User: The target is a phage protein from Acetobacteraceae.

Target sequence: MSNIPDSITLDDGRKLTLRELDPGDQLDLIEAAGSAMNSEAAGAWMGYAQMIASVTAIDDVPEQMPITKEEIKKLARKLGNAGVLAVQRTLYPEKQKEPGVADGSLSEEAATAKN

Starting minibinder: NSSSSSSSMSESSFNFILNLLRDILELIKRSTKDPGEQRRYARRLESIVRRLWKYDKEVAKRLVRIIKRYLQ

The two are predicted to dock like this:
Amino acid sequence: MSNIPDSITLDDGRKLTLRELDPGDQLDLIEAAGSAMNSEAAGAWMGYAQMIASVTAIDDVPEQMPITKEEIKKLARKLGNAGVLAVQRTLYPEKQKEPGVADGSLSEEAATAKN
Amino acid sequence: NSSSSSSSMSESSFNFILNLLRDILELIKRSTKDPGEQRRYARRLESIVRRLWKYDKEVAKRLVRIIKRYLQ
Repeated sequence: MSNIPDSITLDDGRKLTLRELDPGDQLDLIEAAGSAMNSEAAGAWMGYAQMIASVTAIDDVPEQMPITKEEIKKLARKLGNAGVLAVQRTLYPEKQKEPGVADGSLSEEAATAKN
Repeated sequence: NSSSSSSSMSESSFNFILNLLRDILELIKRSTKDPGEQRRYARRLESIVRRLWKYDKEVAKRLVRIIKRYLQ
């Protein structure tokens, strides 16, 4: 049923608590995406948002479910690249992405895909 | 590089949305066996779709039709 661990520990010592998103969480993320769902960035944004929203605590300090783009970006910045990559590897272990070739980065508003 | 099967959205973007909706509908069916709860989630999803594509009624109608058919 659930393949993800309850938590992971990063190389920098931080502990991330994870959970599987339920239907309500998924609908909240679609609402947060808003107009991004109408764009070529929809897939990248949703995949990124789902990874970020799966983190429910950092070092046992709870994080609120991010339900806006701003909240998602804030949590992503708090996790940093190391945190996001660790979550990605945990959630999708058999579908490893190539580092540095992600076209759907929210921080750039998919700047590479713009062209 | 663009496919022109849809005038308002690219084919790849529309296919992503279809797959996303299918995945969410499957999650709804797995998460609860109560038909009332399933219908509440489906209605919320329909409302979101109509709101997000309010200026593209063709896309909205297609997506809503899929939601309704999937949970019959």

Every structure and binding outcome here is a prediction from modeling, not a measurement.

What is the expected effect of the binder edits Phe16→Val/Leu27→His/Ile28→Lys/Trp53→Phe?

Expert: They are expected to diminish binding greatly, so the starting sequence remains the working design. The binder's Phe16 rests on target Ala42, Gly43 and Met46, its Leu27 and Ile28 meet target Pro23, and its Trp53 covers target Met37 and Asn38. The variant has no reliable pose. Shrinking or polarizing so many hydrophobic contacts may be the cause, but no single edit can be blamed.

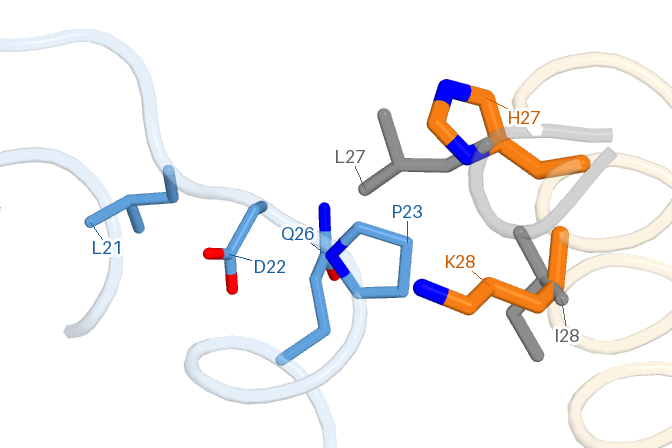
Leu27→His and Ile28→Lys near target Asp22, Pro23 and Gln26, with old side chains gray, new ones orange and target residues blue. Here and below, any dashes link polar atoms that lie close in one sampled model; only those that persist from model to model count as bonds in the text.

User: Does Ser13→Leu/Leu52→Ile hurt binding?

Expert: No, it is predicted to help, and both edits enter the working design. On the binder's first helix, Leu13 trades serine's hydrogen bond to target Glu40 for packing against the loop residues Asn38 and Ser39. On its second helix, Ile52 keeps leucine's contact with target Gly34 and Met37, though without the backbone hydrogen bond to Asn38 in this model. Covering more of the loop plausibly helps, but neither edit is tested alone.

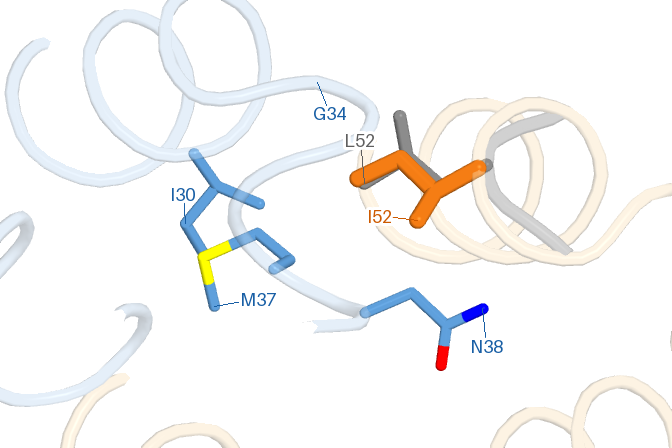
Leu52→Ile beside target Gly34, Met37 and Asn38.

User: Would Phe16→Tyr/Ile24→Val/Ser31→Tyr/Ile48→Leu give me a better binder?

Expert: Yes, a better one by prediction, and all four are carried forward. The binder's Tyr31 reaches target Asp22 as well as Pro23, and its Leu48 adds target Ile30 to existing contacts with Leu27 and Glu31. Meanwhile, binder Tyr16 keeps target Ala42 and Gly43 but loses Met46, and the smaller Val24 only grazes target Gln26, Leu27 and Ile30. The broader packing at binder positions 31 and 48 may outweigh those losses.

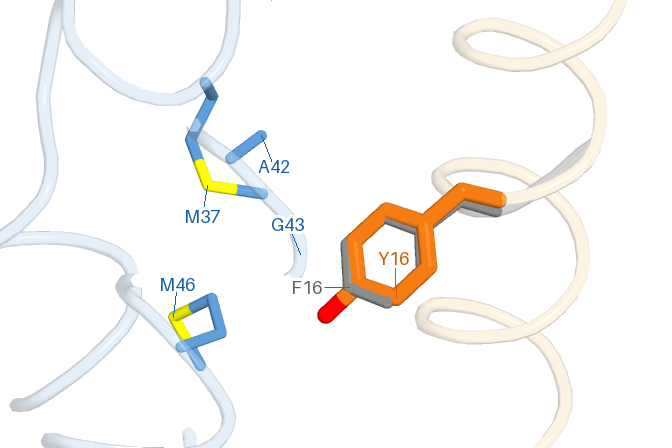
Phe16→Tyr beside target Ala42, Gly43 and Met46.

User: Is binding lost with Ile28→Ala/Ile52→Ser?

Expert: Yes, predicted binding declines steeply, and the step is dropped. Binder Ala28 still touches target Pro23. Binder Ser52 has a backbone hydrogen bond to target Asn38, which isoleucine can also make, but no longer packs against Gly34 and Met37. Serine is probably too small and polar for that patch, although the shorter side chain at position 28 may contribute.

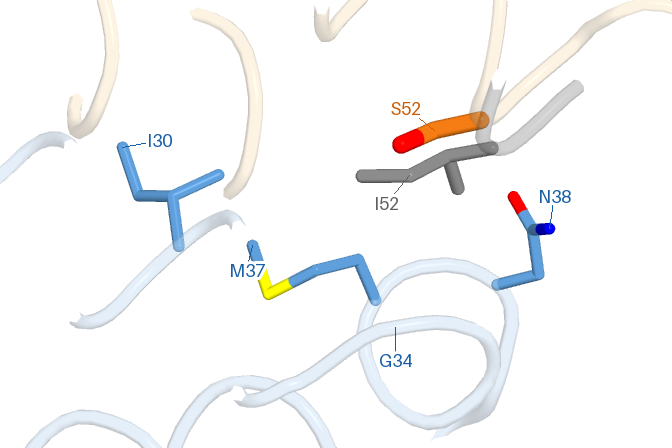
Ile52→Ser near target Gly34, Met37 and Asn38.

User: Does Val24→Arg/Arg44→Lys leave binding unchanged?

Expert: No, modeled binding goes far down, so the working design stands. Binder Arg24 gains a hydrogen bond to target Gln26 and packs against it and Ile30. However, binder Arg44 forms salt bridges with both target Asp28 and Glu31, while lysine keeps only Asp28. Binder Leu20 also slips off target Ile30 and Met46 toward Ala42. Lysine preserves the charge but lacks arginine's broad, forked tip, which may be needed to span both acids.

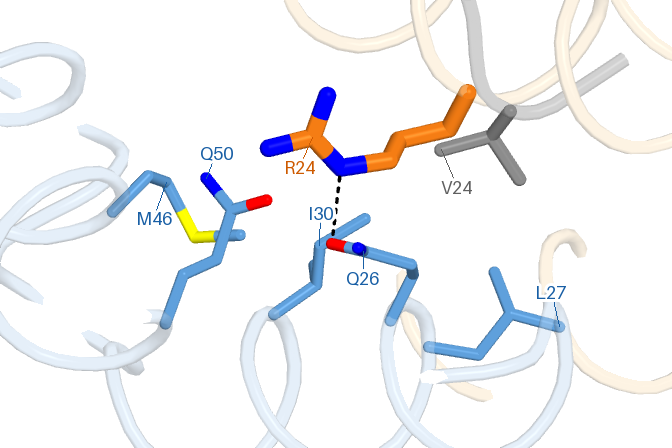
Val24→Arg near target Gln26, Leu27 and Ile30.

User: Does Ile17→Val/Arg44→Gln bind better or worse than the working design?

Expert: Much worse, according to the prediction, and it is set aside. The neutral Gln44 still lies against target Leu27 but cannot form arginine's salt bridges. The pose shifts, and binder Arg51 loses its own bridge to target Glu31. Binder Val17 gives up only a faint touch on target Met37, so the missing charge is the likelier cause.

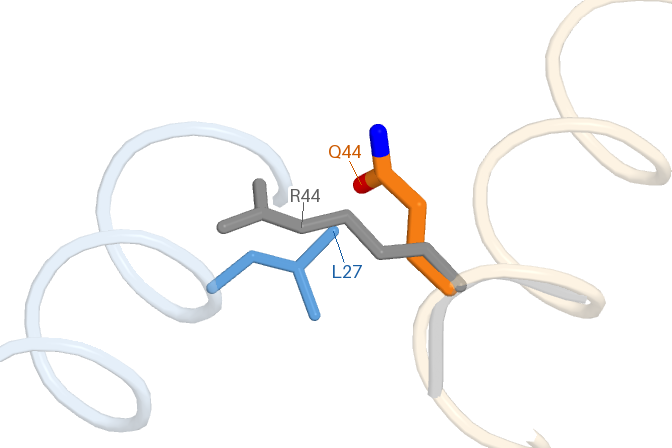
Arg44→Gln beside target Leu27, with the old binder laid onto the new pose.

User: What should I expect from Arg44→Gln/Leu48→Met?

Expert: Expect much weaker binding; neither edit is kept. No dependable pose emerges, so the new contacts are unknown. The binder's Arg44 and Leu48 sit a helical turn apart, both against target Leu27 and Glu31. Removing the charge while putting a more flexible side chain next to it may loosen that whole patch.

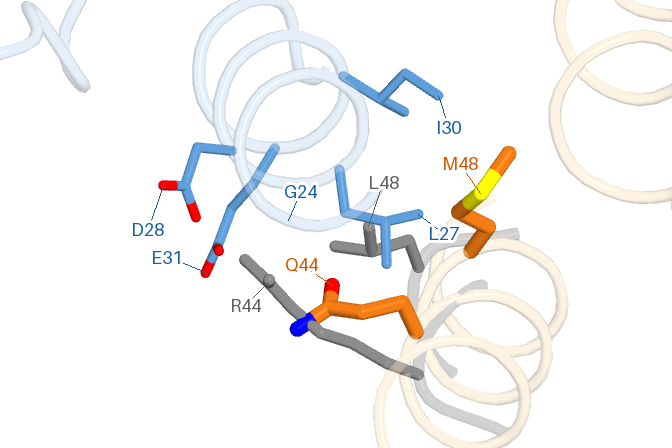
Leu48→Met and Arg44→Gln near target Leu27, Asp28, Ile30 and Glu31, with the variant laid onto the earlier design's pose.

User: Before I order Ser2→Pro/Ile17→Leu/Asn19→Ser/Trp53→Phe, does it hurt binding?

Expert: No, the prediction is that it helps, and this becomes the working design. Binder positions 2 and 19 make no lasting target contact before or after, and Leu17 only brushes target Met37, as isoleucine does. Binder Phe53 keeps tryptophan's packing on target Met37 and Asn38 but loses a hydrogen bond to Asn38. These contacts do not explain the gain. They do show that Phe53, also present in the first step, can fit here.

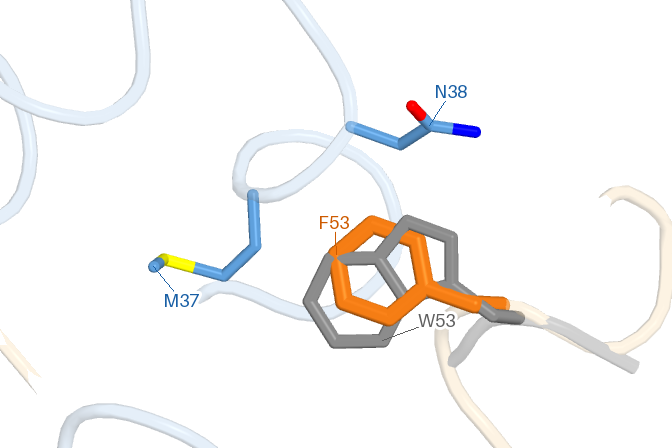
Trp53→Phe beside target Met37 and Asn38.

User: Would ordering Ser7→Gly/Glu58→Ile give me a better binder?

Expert: No, a roughly equivalent one in the model, so the working design is unchanged. Position 7 lies early in the binder's first helix and position 58 in its third. Neither holds a steady contact with the target in either version, which fits the neutral result.

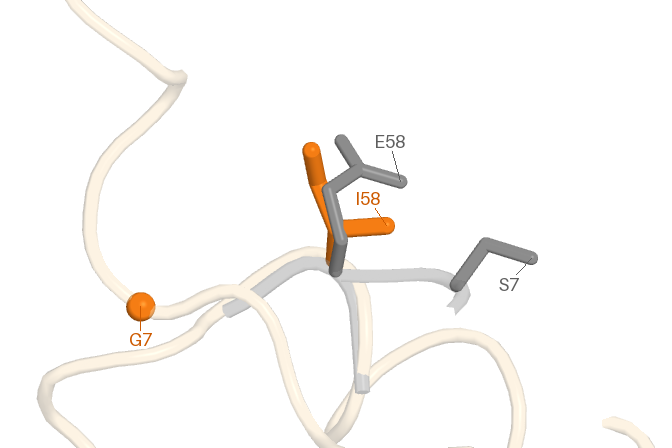
Ser7→Gly and Glu58→Ile, with the old binder laid onto the new pose and no target residue close enough to draw.

User: Is binding lost with Ser12→His/Leu13→Asn/Tyr31→Asn/Arg44→Tyr?

Expert: Yes, computed binding falls sharply, and the edits are discarded. Binder His12 loses serine's slight touch on target Glu40, Asn13 only skims the target loop that leucine packs against, and Asn31 keeps target Pro23 but loses Asp22. Binder Tyr44 retains target Leu27 and hydrogen-bonds to Glu31, probably a poor substitute for the salt bridges. With several sites weakened together, the blame cannot be divided.

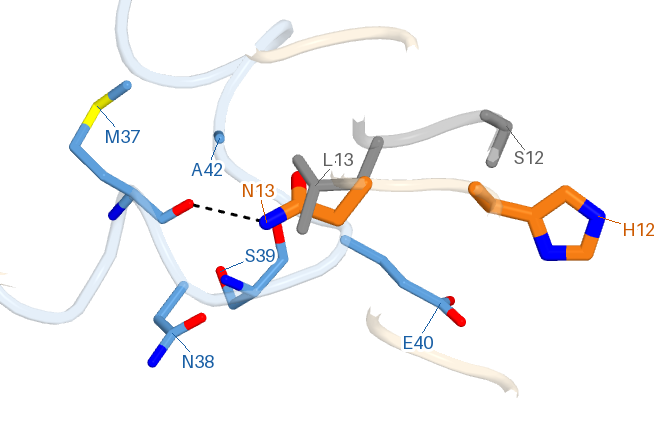
Leu13→Asn and Ser12→His near target Asn38, Ser39 and Glu40.

User: Does Leu17→Phe/Leu27→Ser/Leu45→Tyr/Arg51→Val leave binding unchanged?

Expert: No, it is predicted to go down a long way, and nothing is carried forward. The larger rings add packing: binder Phe17 settles on target Met37, and Tyr45 reaches target Ile30 as well as Leu27. But binder Ser27 swaps packing on target Asp22 and Pro23 for a hydrogen bond to Gln26, Val51 loses the salt bridge to target Glu31, and Ile52 leaves target Gly34. The added bulk apparently fails to compensate.

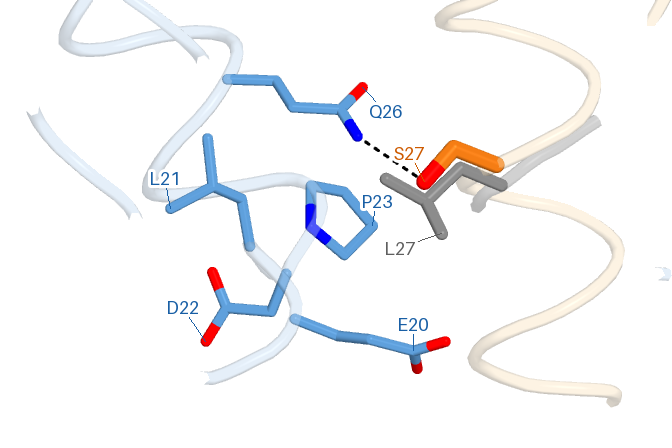
Leu27→Ser near target Asp22, Pro23 and Gln26.

User: Is Leu20→Ile/Leu27→Ile/Ile28→Trp/Ile52→Val better or worse than the working design?

Expert: Far worse in predicted binding, so it is not adopted. In the working design, binder Leu20 sits on target Ile30 and Met46, binder Leu27 and Ile28 on target Pro23, and binder Ile52 on target Gly34 and Met37. The variant finds no convincing pose. All four replacements are hydrophobic, which suggests that size and branching matter too, though the responsible edit is unclear.

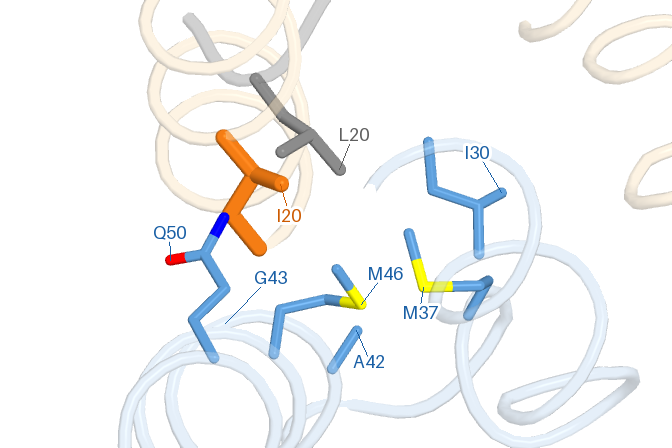
Leu20→Ile near target Ile30, Met37 and Met46.

User: What is the expected effect of Leu13→Ile/Leu20→Phe/Ile28→Glu/Tyr41→Phe?

Expert: It is expected to weaken binding greatly, and the working design stays. Binder Ile13 keeps target Ser39 but loses Asn38, while Phe20 adds target Met37 to Ile30 and Met46. Binder Glu28 still meets target Pro23, and Phe41 keeps tyrosine's contacts with target Pro23 and Leu27. Such modest changes do not explain the drop well. One possibility is that glutamate is unwelcome on this acidic face of the target.

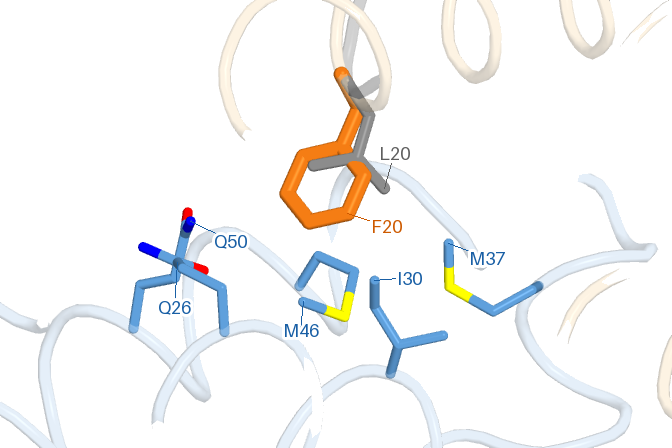
Leu20→Phe beside target Ile30, Met37 and Met46.

User: Does Tyr16→His/Leu20→Phe/Arg30→Met/Phe53→Val hurt binding?

Expert: Yes, modeled binding suffers badly, and the step is dropped. Binder His16 loses tyrosine's hold on target Ala42 and Gly43, while Phe20 moves toward those residues and away from target Ile30. Binder Met30 cannot keep arginine's salt bridge to target Glu20, and Val53 hardly reaches target Asn38 and loses Met37. Losing aromatic packing and a charge pair together probably accounts for the decline.

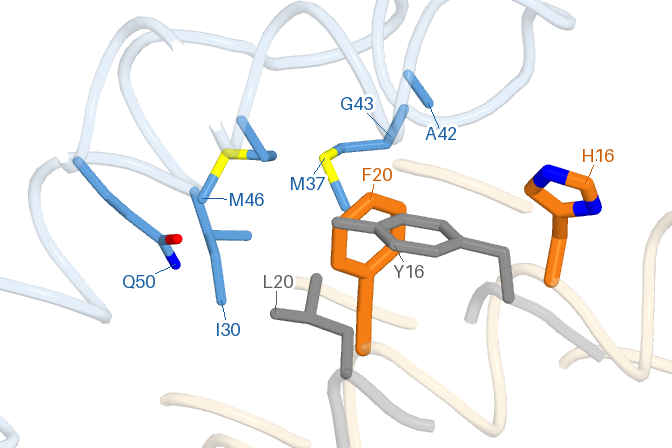
Leu20→Phe and Tyr16→His near target Ile30, Ala42, Gly43 and Met46.

User: Would Leu13→Tyr/Arg51→Lys give me a better binder?

Expert: No, a worse one by prediction, so it is not kept. Binder Tyr13 retains packing on target Asn38 and Ser39, adds Glu40, and hydrogen-bonds to the target backbone at Met37 and Ser39. Yet binder Lys51 loses the salt bridge and scarcely reaches target Glu31, and binder Leu20 loses target Ile30. As at position 44, lysine seems an incomplete replacement for arginine, although the tyrosine may also disturb the fit.

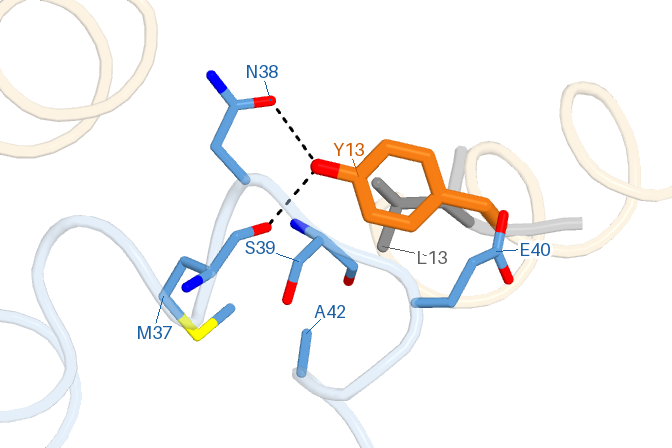
Leu13→Tyr beside target Met37, Asn38, Ser39 and Glu40.

User: Is binding lost with Leu13→Thr/Leu20→Phe/Tyr31→Val/Arg44→Leu?

Expert: Yes, predicted binding declines severely, and the edits are left out. The model gives no trustworthy pose. The edits shorten the binder side chains that cover target Asn38 and Ser39 and target Asp22 and Pro23, enlarge the one on target Ile30 and Met46, and remove the charge facing target Asp28 and Glu31. Any of these could contribute.

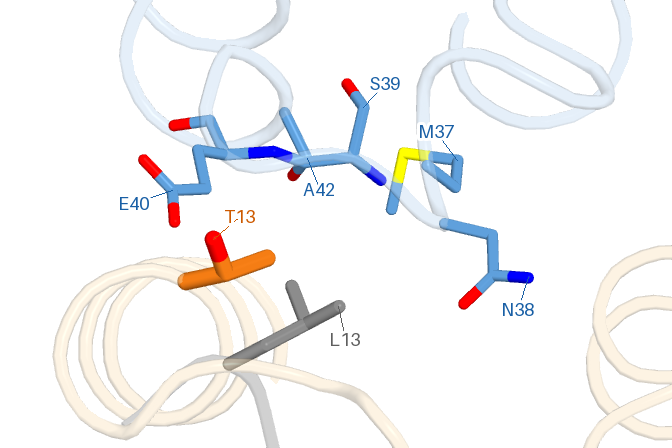
Leu13→Thr near target Asn38, Ser39 and Glu40.

User: Which design comes out best, and what does this target want?

Expert: The best design, predicted to bind far better than the start and with a confidently modeled interface, is: NPSSSSSSMSESLFNYLLSLLRDVLELIKRYTKDPGEQRRYARRLESLVRRIFKYDKEVAKRLVRIIKRYLQ

It carries Ser13→Leu/Leu52→Ile, Phe16→Tyr/Ile24→Val/Ser31→Tyr/Ile48→Leu and Ser2→Pro/Ile17→Leu/Asn19→Ser/Trp53→Phe.

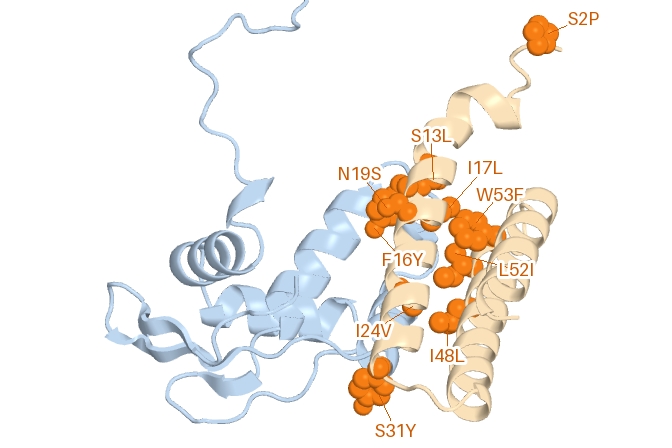
The whole final complex, with the target pale blue, the binder pale orange and side chains that differ from the start as orange spheres.

The predictions favor two helices that present hydrophobic side chains flanked by arginines. Binder Arg44 pairs with target Asp28 and Glu31, Arg51 with target Glu31, and Arg30 with target Glu20. Every variant replacing one of these fares worse, even with lysine, though always alongside other edits.

For packing, they favor aliphatic binder residues: Leu20, Leu45 and Leu48 over target Leu27, Ile30 and Met46, Ile52 on target Gly34 and Met37, and Leu13 on target Asn38 and Ser39. Target Pro23 is surrounded by binder Leu27, Ile28, Tyr31 and Tyr41. Aromatic rings also suit binder position 16, over target Ala42 and Gly43, and position 53, over target Met37 and Asn38.

The predictions argue against losing those arginines, putting small or polar residues at the packing sites, trading packing for a hydrogen bond, or reshaping binder Leu20.